The target is VC_2264, a small protein of the UPF0325 family from Vibrio cholerae serotype O1. Its site spans several strands and neighboring loops, mixing charged and hydrophobic side chains. The binder is a nanobody, numbered sequentially along its chain rather than by an antibody scheme.

Target sequence: MFPHLVGLGINEPTQIERYSLRQEAHKDVLKIYFKKQKGELFAKSVKFKYPRQIKNVLVDSGSHQYKEVTEINRNLTLVIDELNKITKPEVMGEVDVKQKILNDLRHLEKVVASKIAEIEADLQKLN

Starting nanobody: QVQLVETGGGLVQTGGSLRLSCKASGRDFDDYDMGWFRQAPGKERDFVAKIDDDGITTTYADSVKGRFTISRDNASNMVYLLMNNLKPEDTAVYYCAARPILQLYSPYSDGNDYWGQGTQVTVSS

The predicted pose of the binder on its target:
Amino acid sequence: MFPHLVGLGINEPTQIERYSLRQEAHKDVLKIYFKKQKGELFAKSVKFKYPRQIKNVLVDSGSHQYKEVTEINRNLTLVIDELNKITKPEVMGEVDVKQKILNDLRHLEKVVASKIAEIEADLQKLN
Amino acid sequence: QVQLVETGGGLVQTGGSLRLSCKASGRDFDDYDMGWFRQAPGKERDFVAKIDDDGITTTYADSVKGRFTISRDNASNMVYLLMNNLKPEDTAVYYCAARPILQLYSPYSDGNDYWGQGTQVTVSS
Repeated sequence: MFPHLVGLGINEPTQIERYSLRQEAHKDVLKIYFKKQKGELFAKSVKFKYPRQIKNVLVDSGSHQYKEVTEINRNLTLVIDELNKITKPEVMGEVDVKQKILNDLRHLEKVVASKIAEIEADLQKLN
Repeated sequence: QVQLVETGGGLVQTGGSLRLSCKASGRDFDDYDMGWFRQAPGKERDFVAKIDDDGITTTYADSVKGRFTISRDNASNMVYLLMNNLKPEDTAVYYCAARPILQLYSPYSDGNDYWGQGTQVTVSS
């Protein structure tokens, strides 16, 4: 049913509760969390690191110019597709999408405010 | 294998603050999820806070949300628990805990949790 997860050594994919994906330097780090068993104080997890692939992509065919880009590992994308089938049994409704967008904007606002405070502090050092 | 040592416990008045520290020694600290648990006399060990290996993803027990902050410093192999607005019900032995993040087919994938010896926190009225 889930050949790419089984290929990673995960023999009971139905025991997966959630996953996270983050970027570290030039790697994507996939972390898979399993359902907590009775008596456990921590849920078990497993981590996989995938180097990104480097490609040269034509950006102007008239001048034959190429740009080096990094791409997500194809095996990782296949694994993520299987994980999404396990962990996301329902498609997000329109209200849920609006709330996620709003939450992302609020997060971005915090990041911008933090950067502004950093810049203001640096400017005070110049006076 | 990792060894954990907690410090920073003590006696504090209601409404006060303490910062607990946990020094980890041994194998790659960044391959562990870290947590704080507590045990009051005659009770089972309760979850307090958890921080993932990324140093960002945190989870708190409802009873401590907004008052406690977990953090970690992977460069110094330290985990911290900042406890503000302490209440008498926070009185317990606090334990630092580490769970290895498994790497399948690794010889180090034993799945055992590691625990410190604990530090006493007492909150007086």

All structures and outcomes here are computed predictions, with no experimental check. Each candidate is built from and compared with the working design, the best so far.

## Candidate 1: positions 53 and 102

Leucine in place of the binder's Asp53, with isoleucine in place of Leu102, is predicted to be strongly deleterious. In CDR2, Asp53 forms salt bridges with the target's Arg22, Lys31 and Lys47, which leucine cannot do. In CDR3, Leu102 pairs its backbone with the target's Ser45 and Lys47. The candidate cannot be placed reliably, and either swap could be responsible.

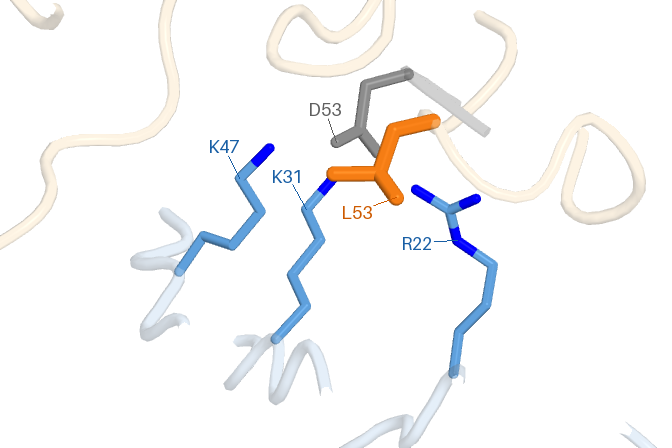
Leucine in place of Asp53 near the target's Arg22, Lys31 and Lys47, with the old side chain gray, the new one orange and target residues blue. Only one of the repeated predictions is pictured each time, with dashes for its possible hydrogen bonds; some don't hold up in repeat predictions, and the text doesn't count them.

## Candidate 2: positions 34 and 53

With phenylalanine in place of Met34 and tyrosine in place of Asp53, predicted affinity is far lower. No dependable binding mode emerges. Met34, in CDR1, only grazes the target's Phe42, so the lost charge at 53 is the likelier cause, though the swaps are not separated.

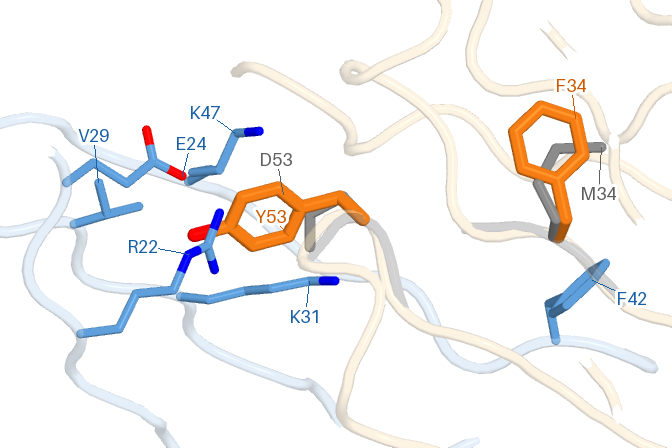
Phenylalanine at 34 and tyrosine at 53, laid onto the earlier pose near the target's Arg22, Lys31, Phe42 and Lys47.

## Candidate 3: position 53

Glutamate in place of Asp53 is strongly disfavored by the calculation. The charge survives, yet the model cannot settle on a complex. This single swap suggests that the target's basic cluster needs a carboxylate at aspartate's shorter reach.

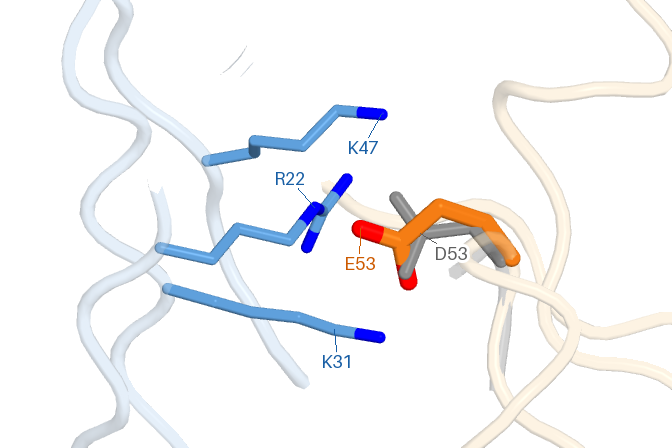
Glutamate at 53, laid onto the earlier pose beside the target's Arg22, Lys31 and Lys47.

## Candidate 4: position 99

Glycine in place of Arg99 sharply lowers predicted affinity. This CDR3 arginine hydrogen-bonds to the backbone of the target's Phe42 and lies along Phe42, Ala43 and Lys44. Glycine offers no side chain and may also loosen the loop, and the pose becomes uncertain.

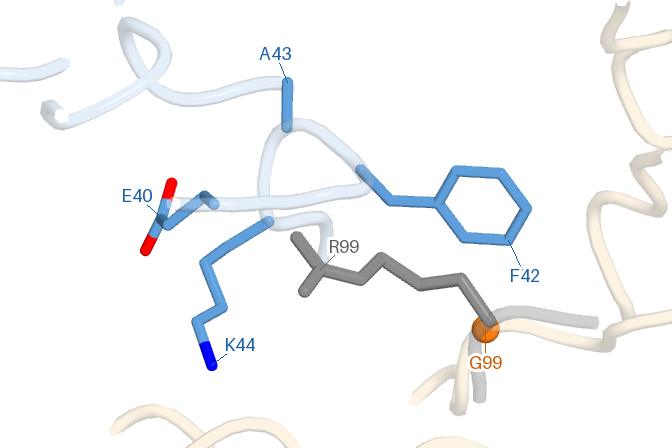
Glycine at 99 near the target's Glu40, Phe42, Ala43 and Lys44.

## Candidate 5: positions 31 and 53

Glutamate in place of Asp31 and asparagine in place of Asp53 are together predicted to be highly deleterious. Asp31, in CDR1, forms a salt bridge with the target's Lys47, and the candidate has no trustworthy pose. Asparagine keeps aspartate's size without its charge, so position 53 may need both, although the second swap clouds that inference.

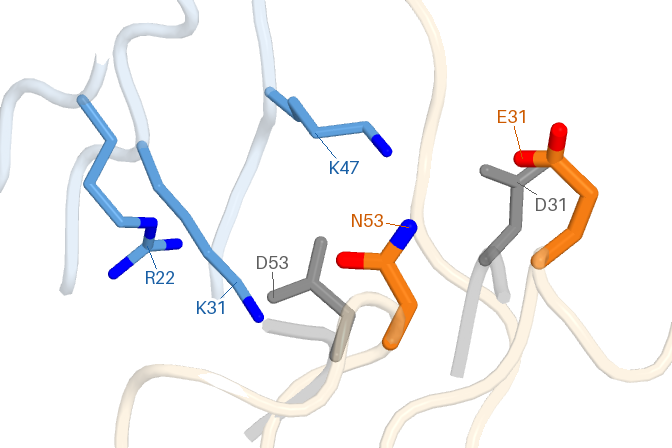
Glutamate at 31 and asparagine at 53 near the target's Arg22, Lys31 and Lys47.

## Candidate 6: positions 52 and 102

Tryptophan in place of both Asp52 and Leu102 gives much lower predicted affinity. Asp52, in CDR2, pairs with the target's Lys31 and hydrogen-bonds to Tyr33. The model finds no convincing arrangement, perhaps because a charge is lost or because the bulky rings crowd the interface.

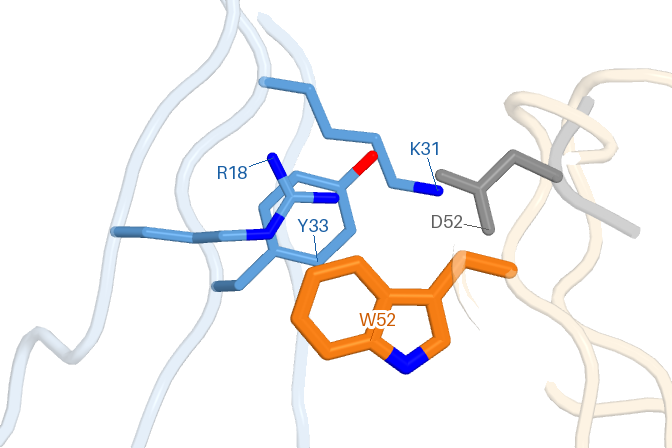
Tryptophan at 52 near the target's Arg18, Lys31 and Tyr33.

## Candidate 7: positions 107 and 111

Leucine in place of Pro107, with valine in place of Gly111, is predicted to be beneficial. Neither original CDR3 residue holds a lasting contact. Now Leu107 rests against the target's Phe34 and Val111 against Lys44, while the binder's Tyr108 gains a hydrogen bond to the backbone of Asn11. The added contact plausibly outweighs Asp52's lost salt bridge to Lys31. Both swaps enter the working design.

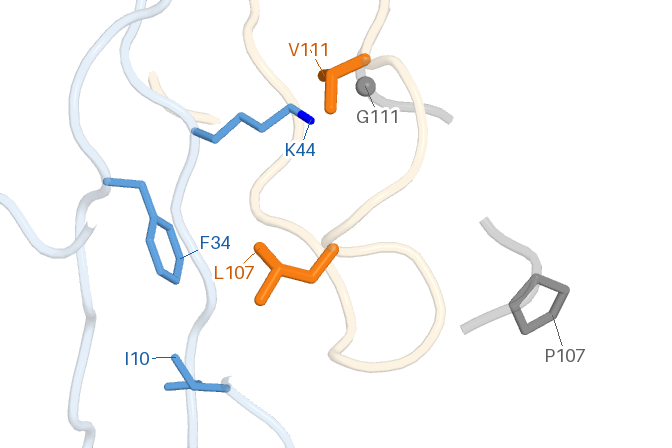
Leucine at 107 and valine at 111 near the target's Ile10, Phe34 and Lys44, with the old binder laid onto the new pose.

## Candidate 8: positions 105 and 109

The calculation is run with glutamate in place of Tyr105 and leucine in place of Ser109, and predicted affinity is higher. Position 105 makes no stable contact before or after, and 109 keeps its backbone hydrogen bond to the target's Lys44. The binder's Lys50 even approaches the like-charged Lys36 of the target, so the contacts do not explain the gain. Both CDR3 swaps are carried forward.

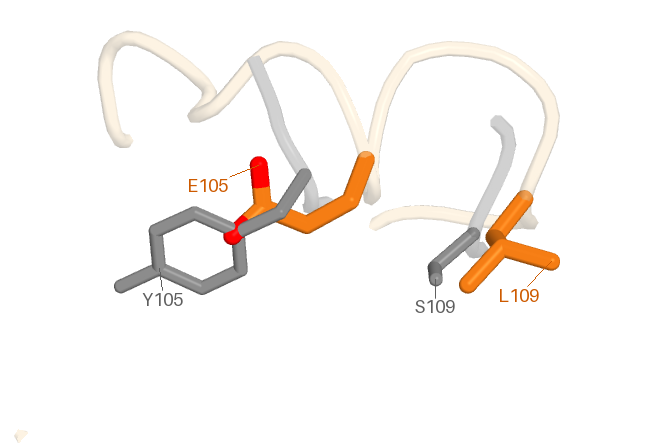
Glutamate at 105 and leucine at 109, with the old binder laid onto the new pose and no target residue close enough to draw.

## Candidate 9: positions 54 and 58

Histidine in place of Asp54 and leucine in place of Thr58, both in CDR2, are heavily disfavored by the calculation. Asp54 lies against the target's Arg22, whereas Thr58 only brushes the target. The complex is no longer well defined, possibly because an acid is removed beside the basic cluster.

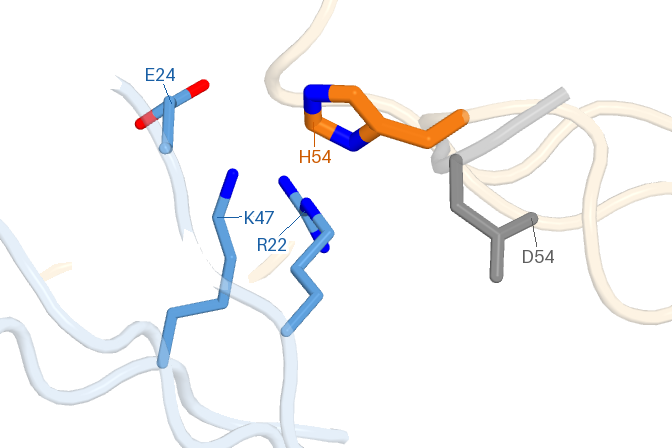
Histidine at 54, laid onto the earlier pose near the target's Arg22, Glu24 and Lys47.

## Candidate 10: positions 101 and 107

With serine in place of Ile101 and tyrosine in place of Leu107, predicted affinity falls steeply. Ile101, in CDR3, nestles among the target's Lys31, Val46 and Lys47, and Leu107 now covers Phe34, Lys44 and Val46. No reliable pose remains. Serine may be too small and polar, or tyrosine too large.

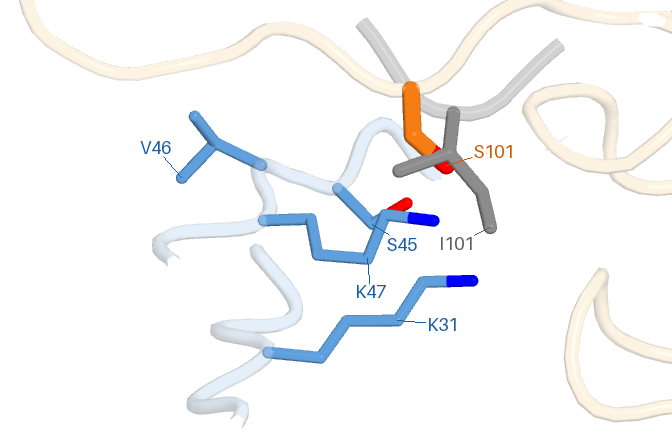
Serine at 101 near the target's Lys31, Ser45, Val46 and Lys47.

## Candidate 11: positions 107 and 108

Histidine in place of Leu107, with glycine in place of Tyr108, is predicted to be strongly deleterious. The pose shifts, and neither new residue stays in touch with the target. The contacts with its Phe34 and Asn11 disappear, as do the backbone hydrogen bonds from binder positions 107 and 109 to Lys44. This stretch of CDR3 appears to help hold the nanobody in position.

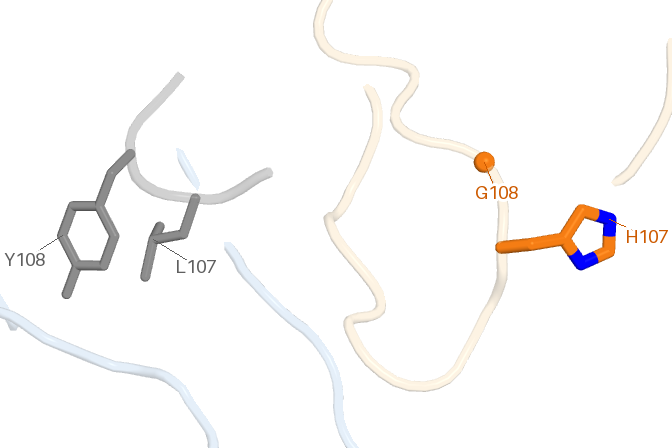
Histidine at 107 and glycine at 108, with the old binder laid onto the new pose and no target residue close enough to draw.

## Candidate 12: position 104

Proline in place of Leu104 is favored by the calculation. In the working design, this CDR3 leucine meets only the target's Gly9, whereas proline also reaches Phe48. The binder's Tyr108 settles against Glu12, and Lys50 no longer sits near the target's Lys36. The compact ring may fit better and stiffen the loop. Pro104 joins the working design.

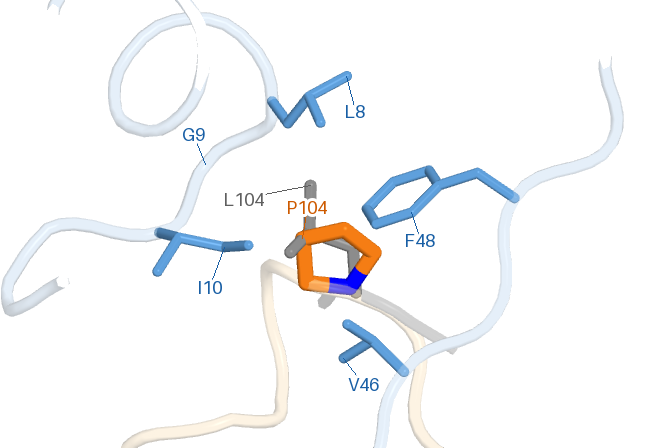
Proline at 104 near the target's Leu8, Gly9, Ile10, Val46 and Phe48.

## Candidate 13: positions 55 and 101

Alanine in place of Gly55 and valine in place of Ile101 are together predicted to be neutral. Position 55, in CDR2, stays clear of the target, and valine keeps isoleucine's contacts with Lys31, Val46 and Lys47. Elsewhere, the binder's Leu102 gains contacts while Tyr108 loses some. A smaller branched hydrophobe seems adequate at 101, but neither swap is kept.

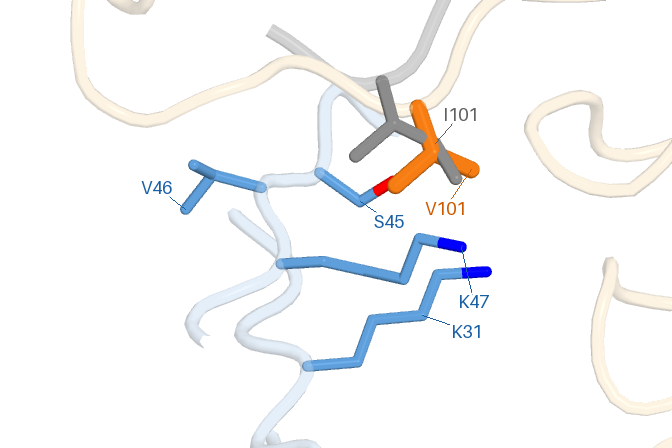
Valine at 101 near the target's Lys31, Ser45, Val46 and Lys47.

## Candidate 14: positions 31 and 50

Tyrosine in place of Asp31, with tryptophan in place of Lys50, leaves predicted affinity far lower. Tryptophan leans on the target's Phe42, which the CDR2 lysine hardly reached, but tyrosine gives up the salt bridge to Lys47. The binder's Asp30 also loses Lys47, and Asp53 loses Arg22. New salt bridges from Asp52 and Asp54 apparently do not compensate.

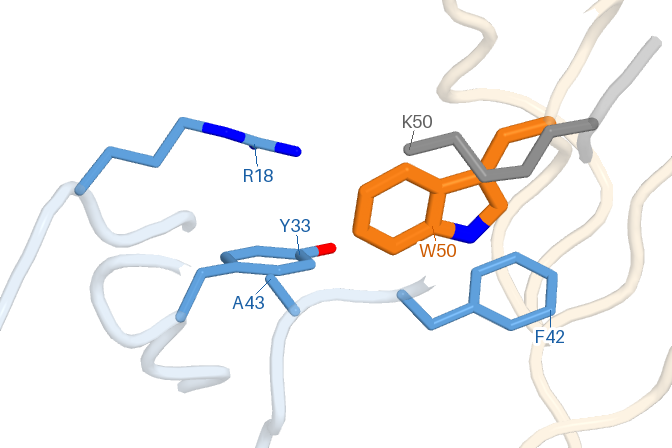
Tryptophan at 50 near the target's Arg18, Tyr33, Phe42 and Ala43.

## Candidate 15: position 110

Asparagine in place of Asp110 leaves predicted affinity essentially unchanged. Neither residue engages the target, so this CDR3 charge seems dispensable. The working design retains aspartate.

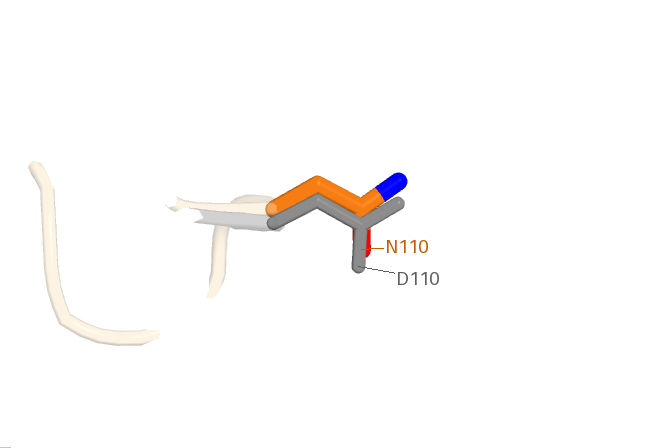
Asparagine at 110, with no target residue close enough to draw.

## Candidate 16: positions 99 and 102

Asparagine in place of Arg99 and proline in place of Leu102 are strongly disfavored by the calculation. Asparagine still touches the target's Phe42 but loses the hydrogen bond to its backbone, along with the salt bridge arginine now makes to Glu40. Proline, which has no backbone NH, pairs with Lys47 instead of Ser45, and the binder's Leu107 leaves Phe34. Either swap could unsettle CDR3.

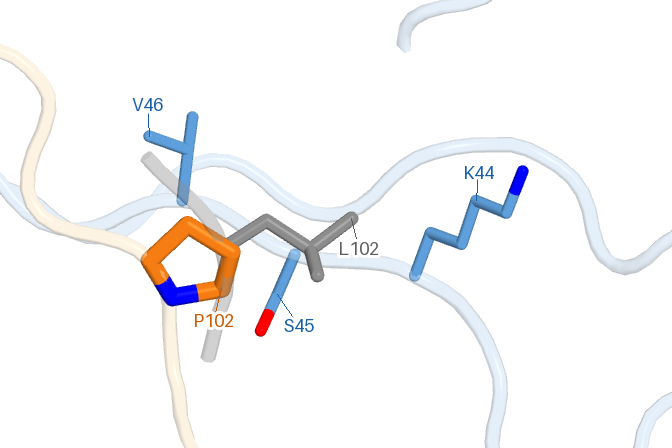
Proline at 102 near the target's Lys44, Ser45 and Val46.

## Candidate 17: positions 33 and 111

Arginine in place of Asp33, with isoleucine in place of Val111, lowers predicted affinity. In CDR1, arginine gains a hydrogen bond to the backbone of the target's Ala43, but trades the salt bridge with Lys31 for a like-charge approach to Arg18. Ile111 loses valine's contact with Lys44, and the binder's Asp52 parts from Tyr33. Charge reversal is a plausible cause, though it is not isolated.

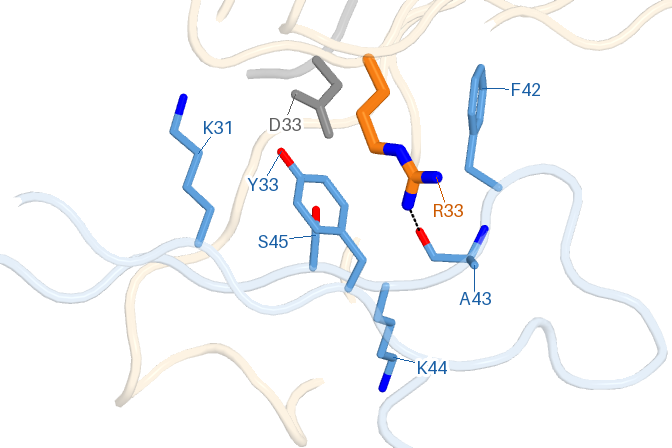
Arginine at 33 near the target's Lys31, Tyr33, Phe42 and Ala43.

## What the target wants

The best design overall is candidate 12, which carries Pro104, Glu105, Leu107, Leu109 and Val111, all in CDR3. Its predicted affinity is far higher than the starting nanobody's, and its interface is modelled with moderate confidence.

Final nanobody: QVQLVETGGGLVQTGGSLRLSCKASGRDFDDYDMGWFRQAPGKERDFVAKIDDDGITTTYADSVKGRFTISRDNASNMVYLLMNNLKPEDTAVYYCAARPILQPESLYLDVNDYWGQGTQVTVSS

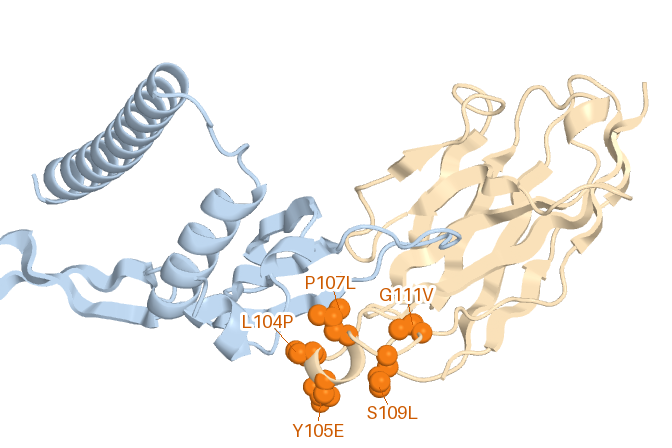
The final complex, with the target pale blue, the binder pale orange and side chains that differ from the start as orange spheres.

The predictions favor aspartates at binder positions 31, 33, 52 and 53, facing the target's Arg18, Arg22, Lys31 and Lys47. The evidence is firmest at 53, where even glutamate is disfavored. They also favor Arg99 against the target's Glu40 and Phe42, in a loop that the binder's framework residues Phe37 and Trp115 also contact.

Further along CDR3, the calculation prefers a branched hydrophobe at 101, backbone pairing with the target's Ser45 at 102, and proline at 104 against Phe48. It favors Leu107 and Val111 as a pair, meeting the target's Phe34 and Lys44, with Tyr108 beside Asn11 and Glu12. On these predictions, the changes to avoid are neutralizing or reversing the interface acids, shortening Arg99, and giving up CDR3's hydrophobic contacts or backbone hydrogen bonds.